Scientist: The target is molybdenum cofactor guanylyltransferase from Sphingobium phenoxybenzoativorans, and we start with a 74-residue minibinder.

Target: MTAGARRLGAIIAGGQSQRFGSDKAMAMIDGRPMIDHVIAALRPQVDELVICGRAWPGLSSIADYPVQGFGPLGGLCAALDHAARGNFDAVLTTPVDVLPVPANLGDLLSGESAAVFERQYLIGHWPVRYRDALLTHIQEGGRRAFRAWLDTVEVRYAPEPFPMHNVNFVEDMPKEI

Starting binder: MTKEEMKKKLEELKIKIIKLEDIGQELLKKQQKLSVDDEEFQKIFEKFKKVEIEIYILRKKYYEVKNELAKKNQ

This is the structural model for those sequences.
């Protein structure tokens, strides 16, 4: 590893409803939007942090790549492409709707092959070399389900270090973490 | 603000937010018709990001007023 591994953090936000009353990123937890809790947990663990598929104050936004309509795979592909162009070694991904986020994702998920959590498989560590396989999958019109693509590549499933929960809020229903 | 004033403000904010969300959806539809490498895609994506930030500002204000109203109902 040269000067330490460089990690891009990517919050995968495309494909979720952003309609008023159903936008999970804006769900209030302890007086702050849910996504701000995700940002606070992820930012210290990465060298740069981006959001894929939407905009958020204080974050660089990137569009899903190479096309729209591939759900979380489009976000992951955009992040891997951005990391490759920026000479990052790997991407750390999170969705917007899972808390708490472990503070030591590098320790839990780093390796030569990609790793994701068993239940929360949108939280993962992706070496940049996975970009080309994912790009080809999307360009060939492959299956759009994230789990279906995971079955086609070398990936380790790591146990969650503690319970992590998908937040299923309706408008104006903040929950404690 | 009175309870009635807060309820009126919430409705005004909701209308503005929904109108901006409709604009954002139109911008997303335009993006779907373009290559990511197209210069026009990038222009539309910049507009989309600005709309998203404006929606955030209005939603934050909406939740502030809604929380204040909830305190008065207790």
């Amino acid at each position: 590893m040269t000067a330490g591994a460089r990690r891009l953090g990517a919050i995968i936000a495309g494909g979720q409803s952003q309609r008023f009353g159903s936008d999970k990123a804006m769900a209030m937890i302890d007086g702050r939007p849910m996504i701000d809790h995700v940002i606070a947990a992820l930012r210290p663990q990465v060298d740069e942090l981006v959001i894929c598929g939407r905009a958020w104050p204080g974050l660089s936004s990137i569009a899903d790549y190479p096309v729209q309509g591939f759900g979380p795979l489009g976000g992951l592909c955009a992040a891997l492409d951005h990391a490759a162009r920026g000479n990052f070694d790997a991407v750390l991904t999170t969705p917007v709707d899972v808390l708490p986020v472990p503070a030591n994702l590098g320790d839990l998920l780093s390796g030569e092959s990609a790793a994701v959590f068993e239940r929360q498989y949108l939280i993962g560590h992706w070496p940049v070399r996975y970009r080309d396989a994912l790009l080809t999958h999307i360009q060939e019109g492959g299956r759009r389900a994230f789990r279906a693509w995971l079955d086609t590549v070398e990936v380790r499933y790591a146990p969650e270090p503690f319970p992590m929960h998908n937040v299923n809020f309706v408008e104006d229903m903040p929950k404690e973490i | 603000m009175t309870k009635e004033e807060m309820k009126k403000k919430l409705e005004e904010l909701k209308i503005k937010i929904i109108k901006l969300e409709d604009i954002g959806q139109e911008l997303l539809k335009k993006q779907q018709k373009l290559s990511v490498d197209d210069e026009e895609f990038q222009k539309i994506f910049e507009k989309f990001k600005k709309v998203e930030i404006e929606i955030y500002i209005l939603r934050k204000k909406y939740y502030e007023v809604k929380n204040e109203l909830a305190k008065k109902n207790q």

Where is the site?

Colleague: Mainly on target loops around Phe20 and from Gly53 to Gly69, plus helical Met26. The binder presents two helices and a connecting loop. All structures and outcomes here are computed predictions of the interface, not measurements.

Scientist: Each variant edits the best design so far. Would Phe45→Trp with Tyr62→Trp, both in the binder's second helix, leave binding unaffected?

Colleague: No, predicted binding rises, and both edits stay. Trp45 keeps the target's Ser61, Ile62 and Ala63 and adds Gly53 and Arg54. Trp62 keeps the target's Phe20 and adds Pro174. The larger rings probably cover more surface, though neither earns the credit alone.

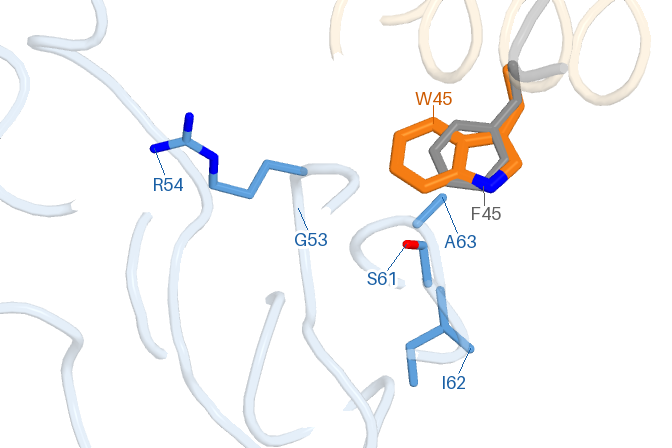
Phe45→Trp beside target Gly53, Arg54 and Ser61 to Ala63, with the old side chain gray, the new orange and target residues blue. Each close-up shows one of several predicted models, with close polar atoms joined by dashes; some don't hold up in repeat predictions, and the text doesn't count them.

Scientist: Do Asp22→Ala, Phe41→Leu and Tyr63→Ser push affinity up or down?

Colleague: Down, by prediction. The binder loses Asp22's salt bridge to target Arg19 and Phe41's packing on target Ala63. Ser63 trades packing against the target's Met26 and Met28 for a hydrogen bond to Glu171, apparently too little compensation.

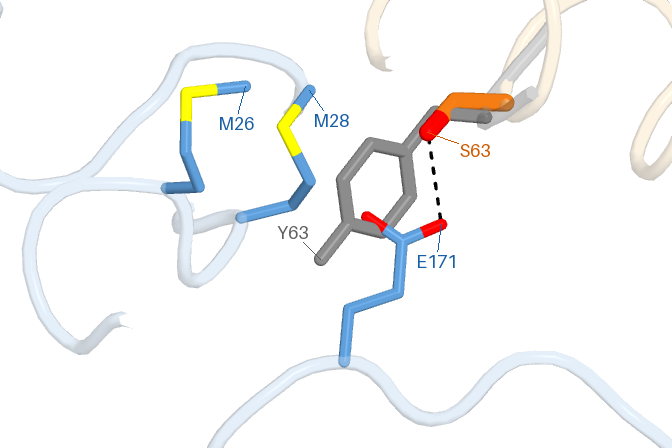
Tyr63→Ser with target Met26, Met28 and Glu171.

Scientist: Is the Ile53→Leu variant worse at binding?

Colleague: No, they're comparable in the model, so Ile53 stays. Both isomers rest against the target's Ala55, Trp56 and Pro57, suggesting that this hydrophobic patch accepts either shape.

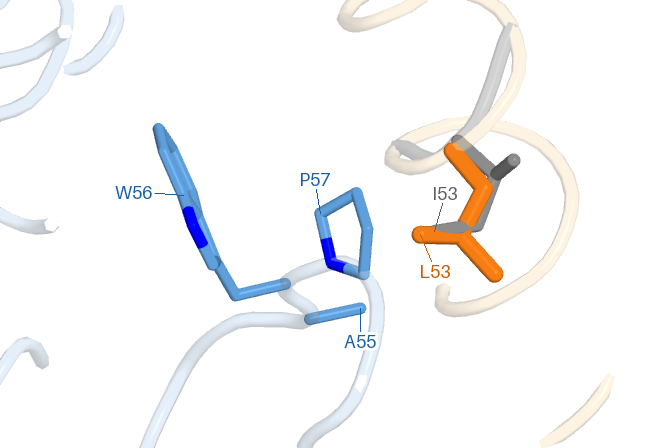
Ile53→Leu against target Ala55, Trp56 and Pro57.

Scientist: Would Leu10→Ala with Lys49→Tyr improve our hit?

Colleague: No, a large predicted setback. Leu10 originally touches target Ile177, and Lys49 touches target Ala55. The variant cannot be placed reliably, so contacts can't identify the culprit.

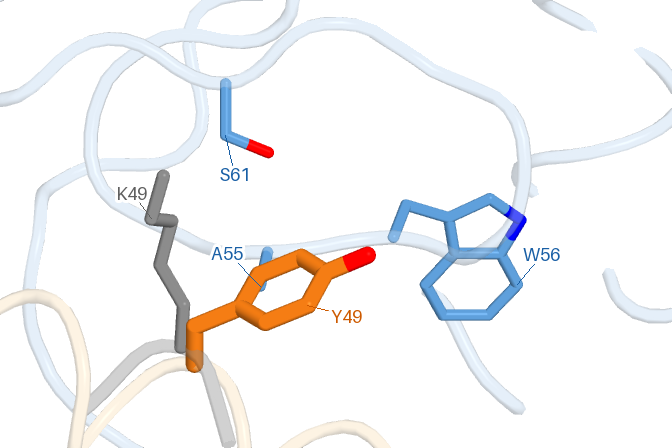
Lys49→Tyr near target Ala55, Trp56 and Ser61.

Scientist: Briefly: Glu21→Val, Gln31→His, Tyr63→Lys and binding?

Colleague: They impair it severely in the prediction, leaving no dependable pose. Glu21 normally hydrogen-bonds to the target's Phe20 backbone, which valine's side chain cannot do. Gln31's bond to target Gln68 and Tyr63's packing on the target methionines are also at stake.

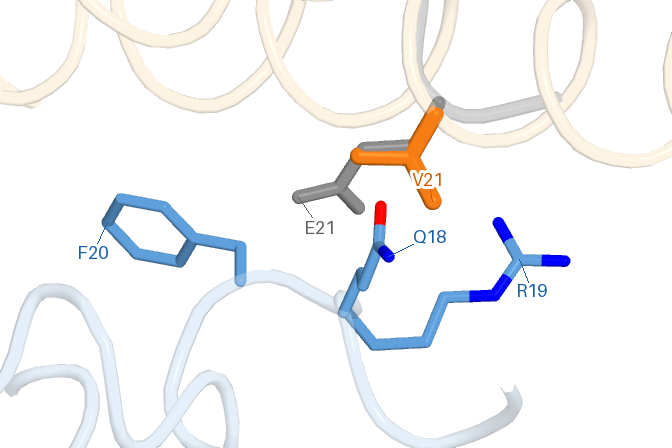
Glu21→Val, overlaid on the earlier pose, near target Gln18, Arg19 and Phe20.

Scientist: Is the variant with Leu10→Ile, Phe41→His and Trp45→Val expected to keep, gain or lose binding?

Colleague: Likely to lose a great deal, and its placement is uncertain. Replacing both rings beside target Ala63 with smaller side chains plausibly strips away packing, though the Leu10 edit may contribute.

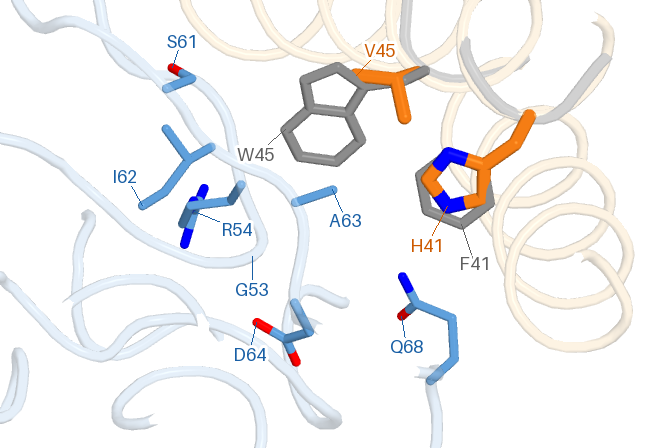
Trp45→Val and Phe41→His, overlaid on the earlier pose, near target Gly53, Arg54, Ser61 to Asp64 and Gln68.

Scientist: Is it true that Trp45→His alone leaves binding unaffected?

Colleague: No, predicted binding drops sharply, and no convincing complex emerges. Histidine is smaller and more polar, so it probably cannot replace tryptophan's broad contact spanning the target's Gly53 and Ala63.

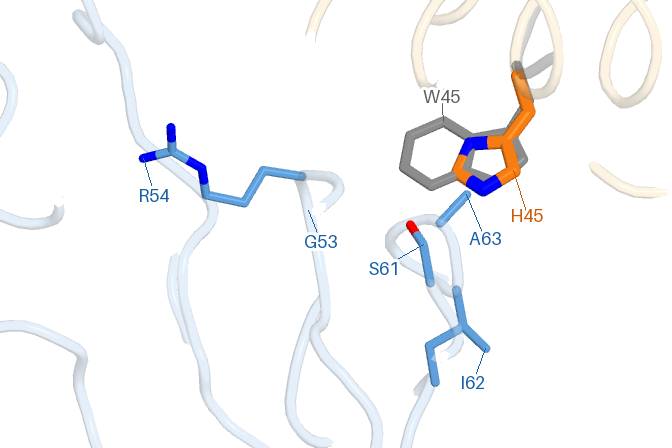
Trp45→His near target Gly53, Arg54 and Ser61 to Ala63.

Scientist: Which way does Lys49→Leu push affinity?

Colleague: Down, in the model. Leucine retains target Ala55 and adds Ser61, but the binder's Trp45 loses target Arg54 and its Trp62 loses target Pro174. A local gain may come at the cost of fit elsewhere.

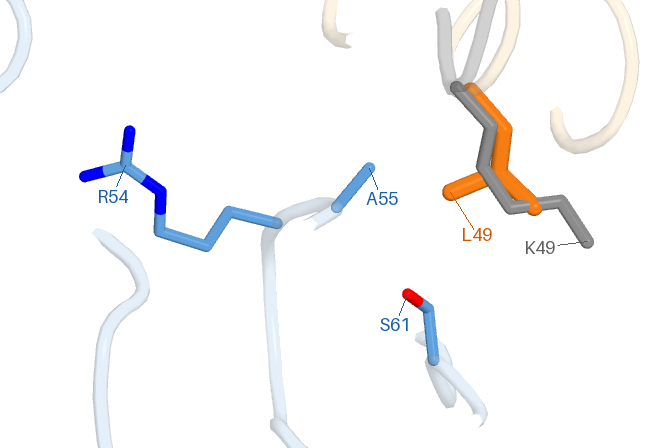
Lys49→Leu beside target Arg54, Ala55 and Ser61.

Scientist: Does the variant with Lys7→Glu, Trp45→Tyr and Tyr63→Leu bind worse?

Colleague: Yes, it's predicted to. Tyr45 hydrogen-bonds to the target's Ser61 and Ile62 backbone but gives up Gly53 and Arg54. Position 7 loses target Ile177, and Leu63 exchanges target Met26 for Met173. The lost packing may outweigh the new bonds.

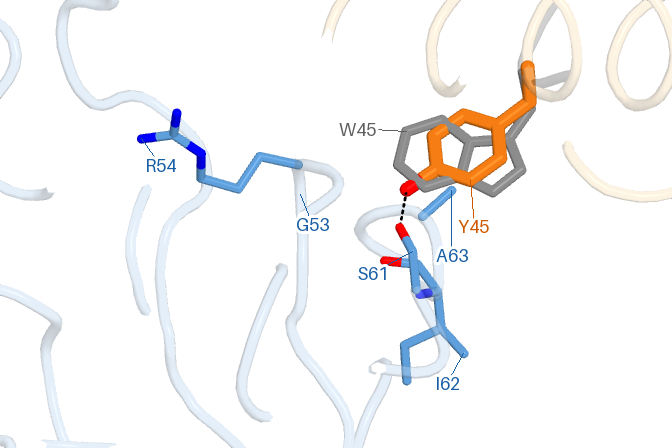
Trp45→Tyr with target Gly53, Arg54 and Ser61 to Ala63.

Scientist: Would Arg59→Tyr improve our hit?

Colleague: Yes, a predicted improvement, and it carries forward. Arginine's salt bridge to target Asp23 and hydrogen bond to the Gln18 backbone disappear. Tyrosine still lies against the target's Phe20 and Met26 and bonds to the Gly21 backbone. A ring seems to suit those hydrophobic neighbors better than a charge.

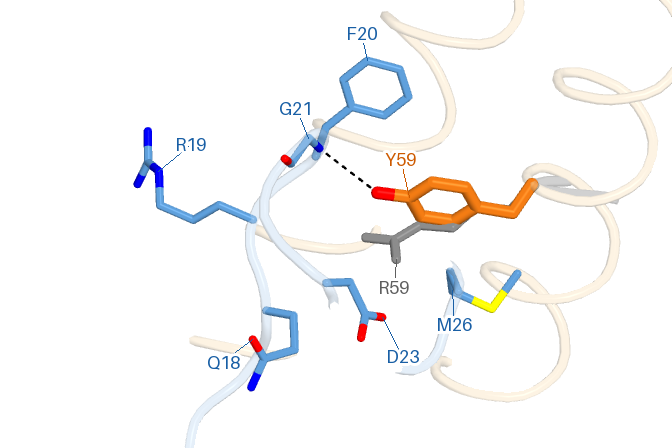
Arg59→Tyr among target Gln18 to Gly21, Asp23 and Met26.

Scientist: What about Leu10→Ala, Phe48→Arg and Tyr56→Leu?

Colleague: They impair predicted binding. Position 10 has no lasting target contact either way. Arg48 gains hydrogen bonds to the target's Gly53 backbone and Gln68, while Leu56 keeps tyrosine's target partners, Met26, Trp56 and Pro57. Contacts elsewhere shift both ways, leaving no clear explanation.

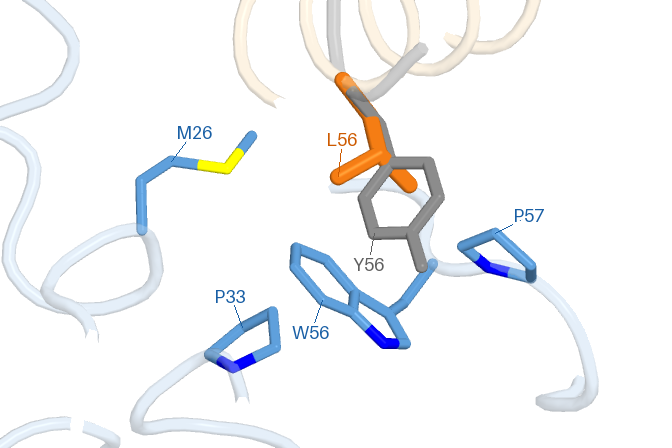
Tyr56→Leu near target Met26, Pro33, Trp56 and Pro57.

Scientist: Should Gln31→Asn, Trp45→Tyr and Trp62→Tyr keep, gain or lose binding?

Colleague: They're expected to lose it heavily, with no trustworthy pose. All three shrink side chains that touch the target: Gln31 at its Gln68, Trp45 around its Ser61 and Trp62 at its Phe20.

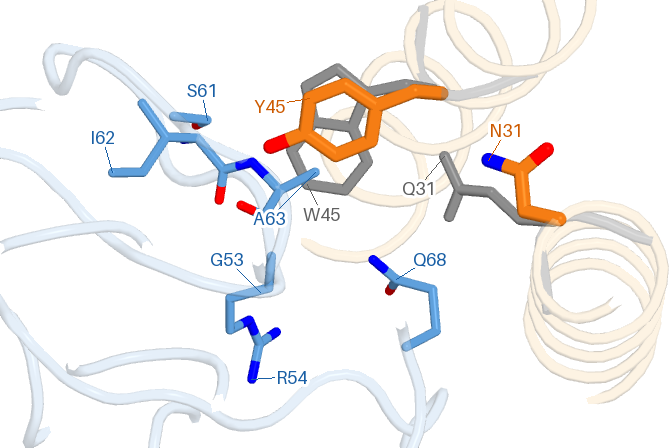
Trp45→Tyr and Gln31→Asn, overlaid on the earlier pose, near target Gly53, Arg54, Ser61 to Ala63 and Gln68.

Scientist: Would Phe48→Leu leave binding unaffected?

Colleague: No, predicted binding falls steeply. Phe48 only grazes the target's Gly53 and Arg54, and leucine makes no lasting contact. That hardly explains such a loss; perhaps the ring supports neighboring binder side chains.

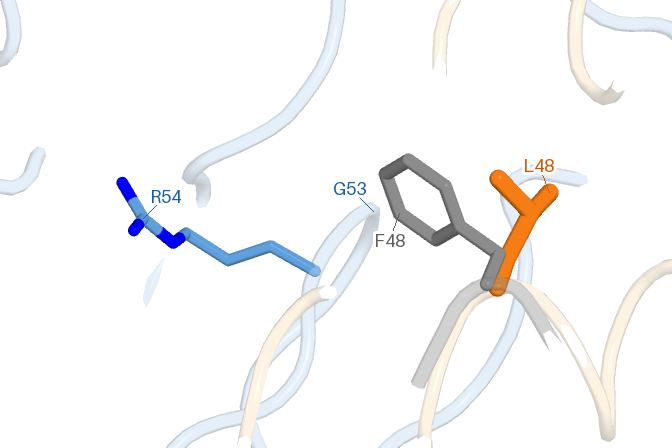
Phe48→Leu near target Gly53 and Arg54.

Scientist: Does Val36→Ile, in the binder's loop, move affinity up or down?

Colleague: Neither, the prediction suggests, so it isn't adopted. Both side chains sit against target Tyr65, and the extra carbon finds no new partner.

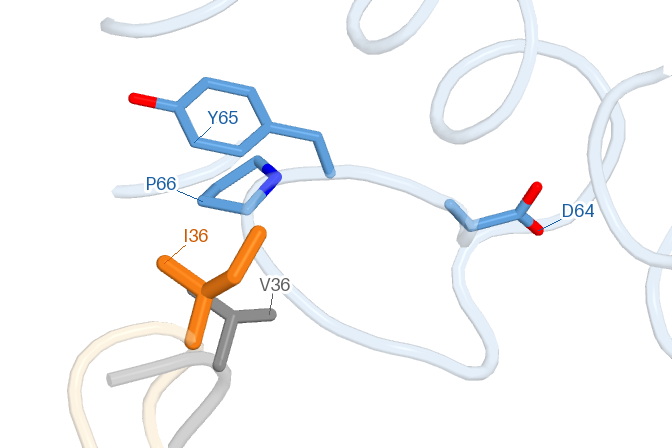
Val36→Ile beside target Asp64, Tyr65 and Pro66.

Scientist: Is the variant with just Trp45→Tyr and Trp62→Tyr a worse binder?

Colleague: Yes, worse in the model. Tyr62 retains target Phe20, while Tyr45 again trades the target's Gly53 and Arg54 for hydrogen bonds. The loss is milder than with Gln31→Asn included, suggesting that glutamine's reach toward target Gln68 matters in this combination.

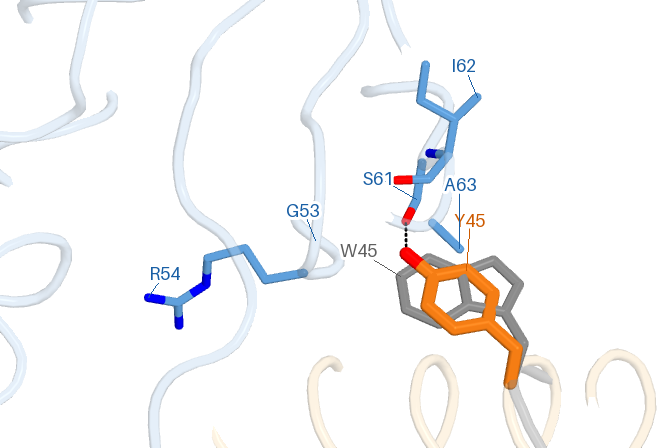
Trp45→Tyr alongside target Gly53, Arg54 and Ser61 to Ala63.

Scientist: Would Glu11→Arg, in the binder's first helix, improve our hit?

Colleague: Yes, a computed improvement, and it is kept. Glutamate only brushes the target's terminal Ile177, whereas arginine lies against it. Its longer reach may help, as may the reversed charge, although no salt bridge appears.

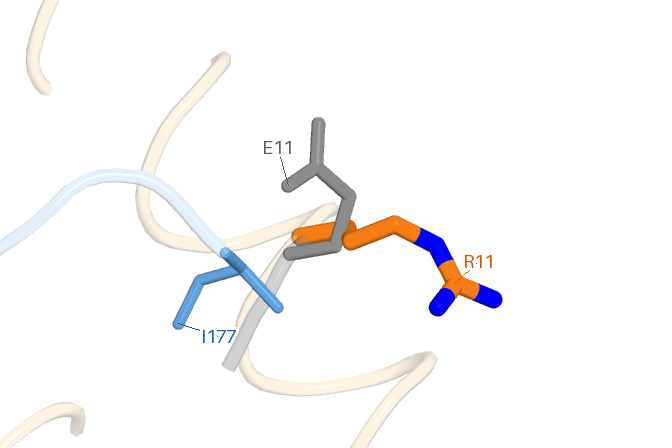
Glu11→Arg beside target Ile177.

Scientist: Briefly: Val36→Ala, Phe48→Tyr, Lys60→Met and binding?

Colleague: They improve predicted binding, and all carry forward. Ala36 keeps the target's Tyr65 and Pro66 and adds a backbone-to-backbone hydrogen bond with Pro66, perhaps by sitting closer. Tyr48 extends its light contact to target Gly15 through Ser17. Met60 reaches target Pro33, where lysine had no steady partner. Their contributions can't be separated.

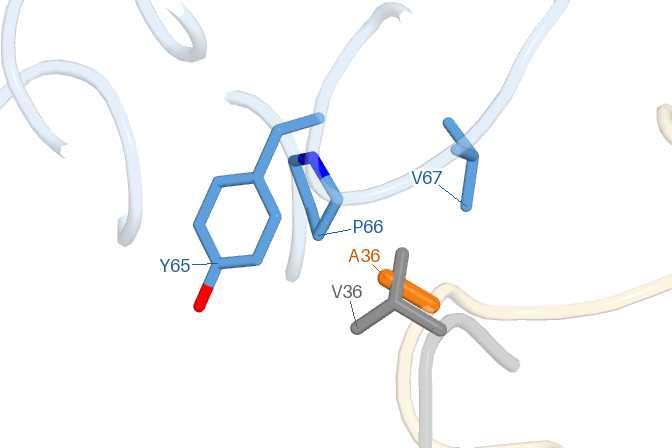
Val36→Ala beside target Tyr65, Pro66 and Val67.

Scientist: Are Phe41→Tyr and Lys66→Tyr expected to keep, gain or lose binding?

Colleague: Likely to lose a lot, so both are dropped. Tyr41 keeps target Val67 and bonds to the backbones of Asp64 and Gln68, but leaves Ala63. Position 66 loses a faint touch on target Pro174. These changes don't readily explain the size of the decline.

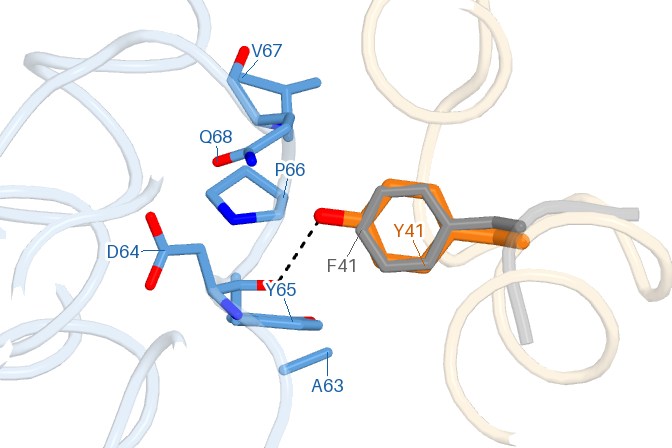
Phe41→Tyr near target Ala63 through Gln68.

Scientist: Which design comes out best overall?

Colleague: The one carrying Glu11→Arg, Val36→Ala, Phe45→Trp, Phe48→Tyr, Arg59→Tyr, Lys60→Met and Tyr62→Trp. It is predicted to bind far better than the start, with a confidently modelled interface.

Final binder: MTKEEMKKKLRELKIKIIKLEDIGQELLKKQQKLSADDEEFQKIWEKYKKVEIEIYILYMKWYEVKNELAKKNQ

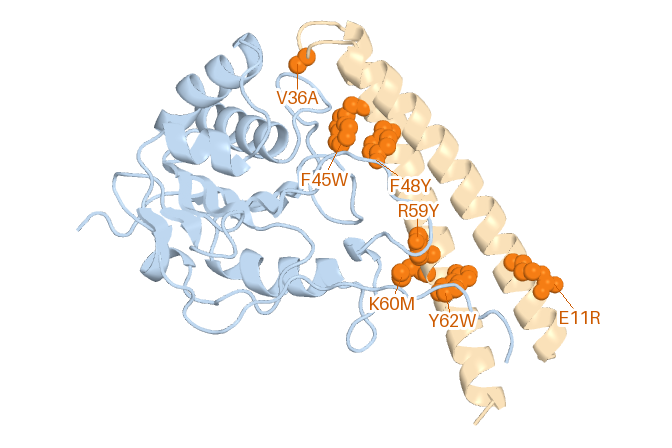
The final complex, with the target pale blue, the binder pale orange and changed side chains as orange spheres.

Scientist: So what does this target want from a binder?

Colleague: The predictions favor broad aromatic packing: Trp45 across the target's Gly53, Arg54 and Ser61 to Ala63, and Tyr59 and Trp62 around its Phe20. They also favor a ring at binder position 48 and arginine at 11, though Arg11's contact isn't evident in the final model. Ile or Leu suits position 53.

The best design also has Phe41 on target Ala63 and Val67, Tyr56 on target Met26, Trp56 and Pro57, and Ala36 and Met60 against target prolines. Its polar anchors include Glu21, bonded to the target's Phe20 backbone, and Glu52, paired with target Arg54. None of these is tested alone.

The predictions argue against shrinking Trp45, putting leucine at 48 or 49, or shortening Gln31. Variants that give up aromatic packing for new hydrogen bonds repeatedly fare worse.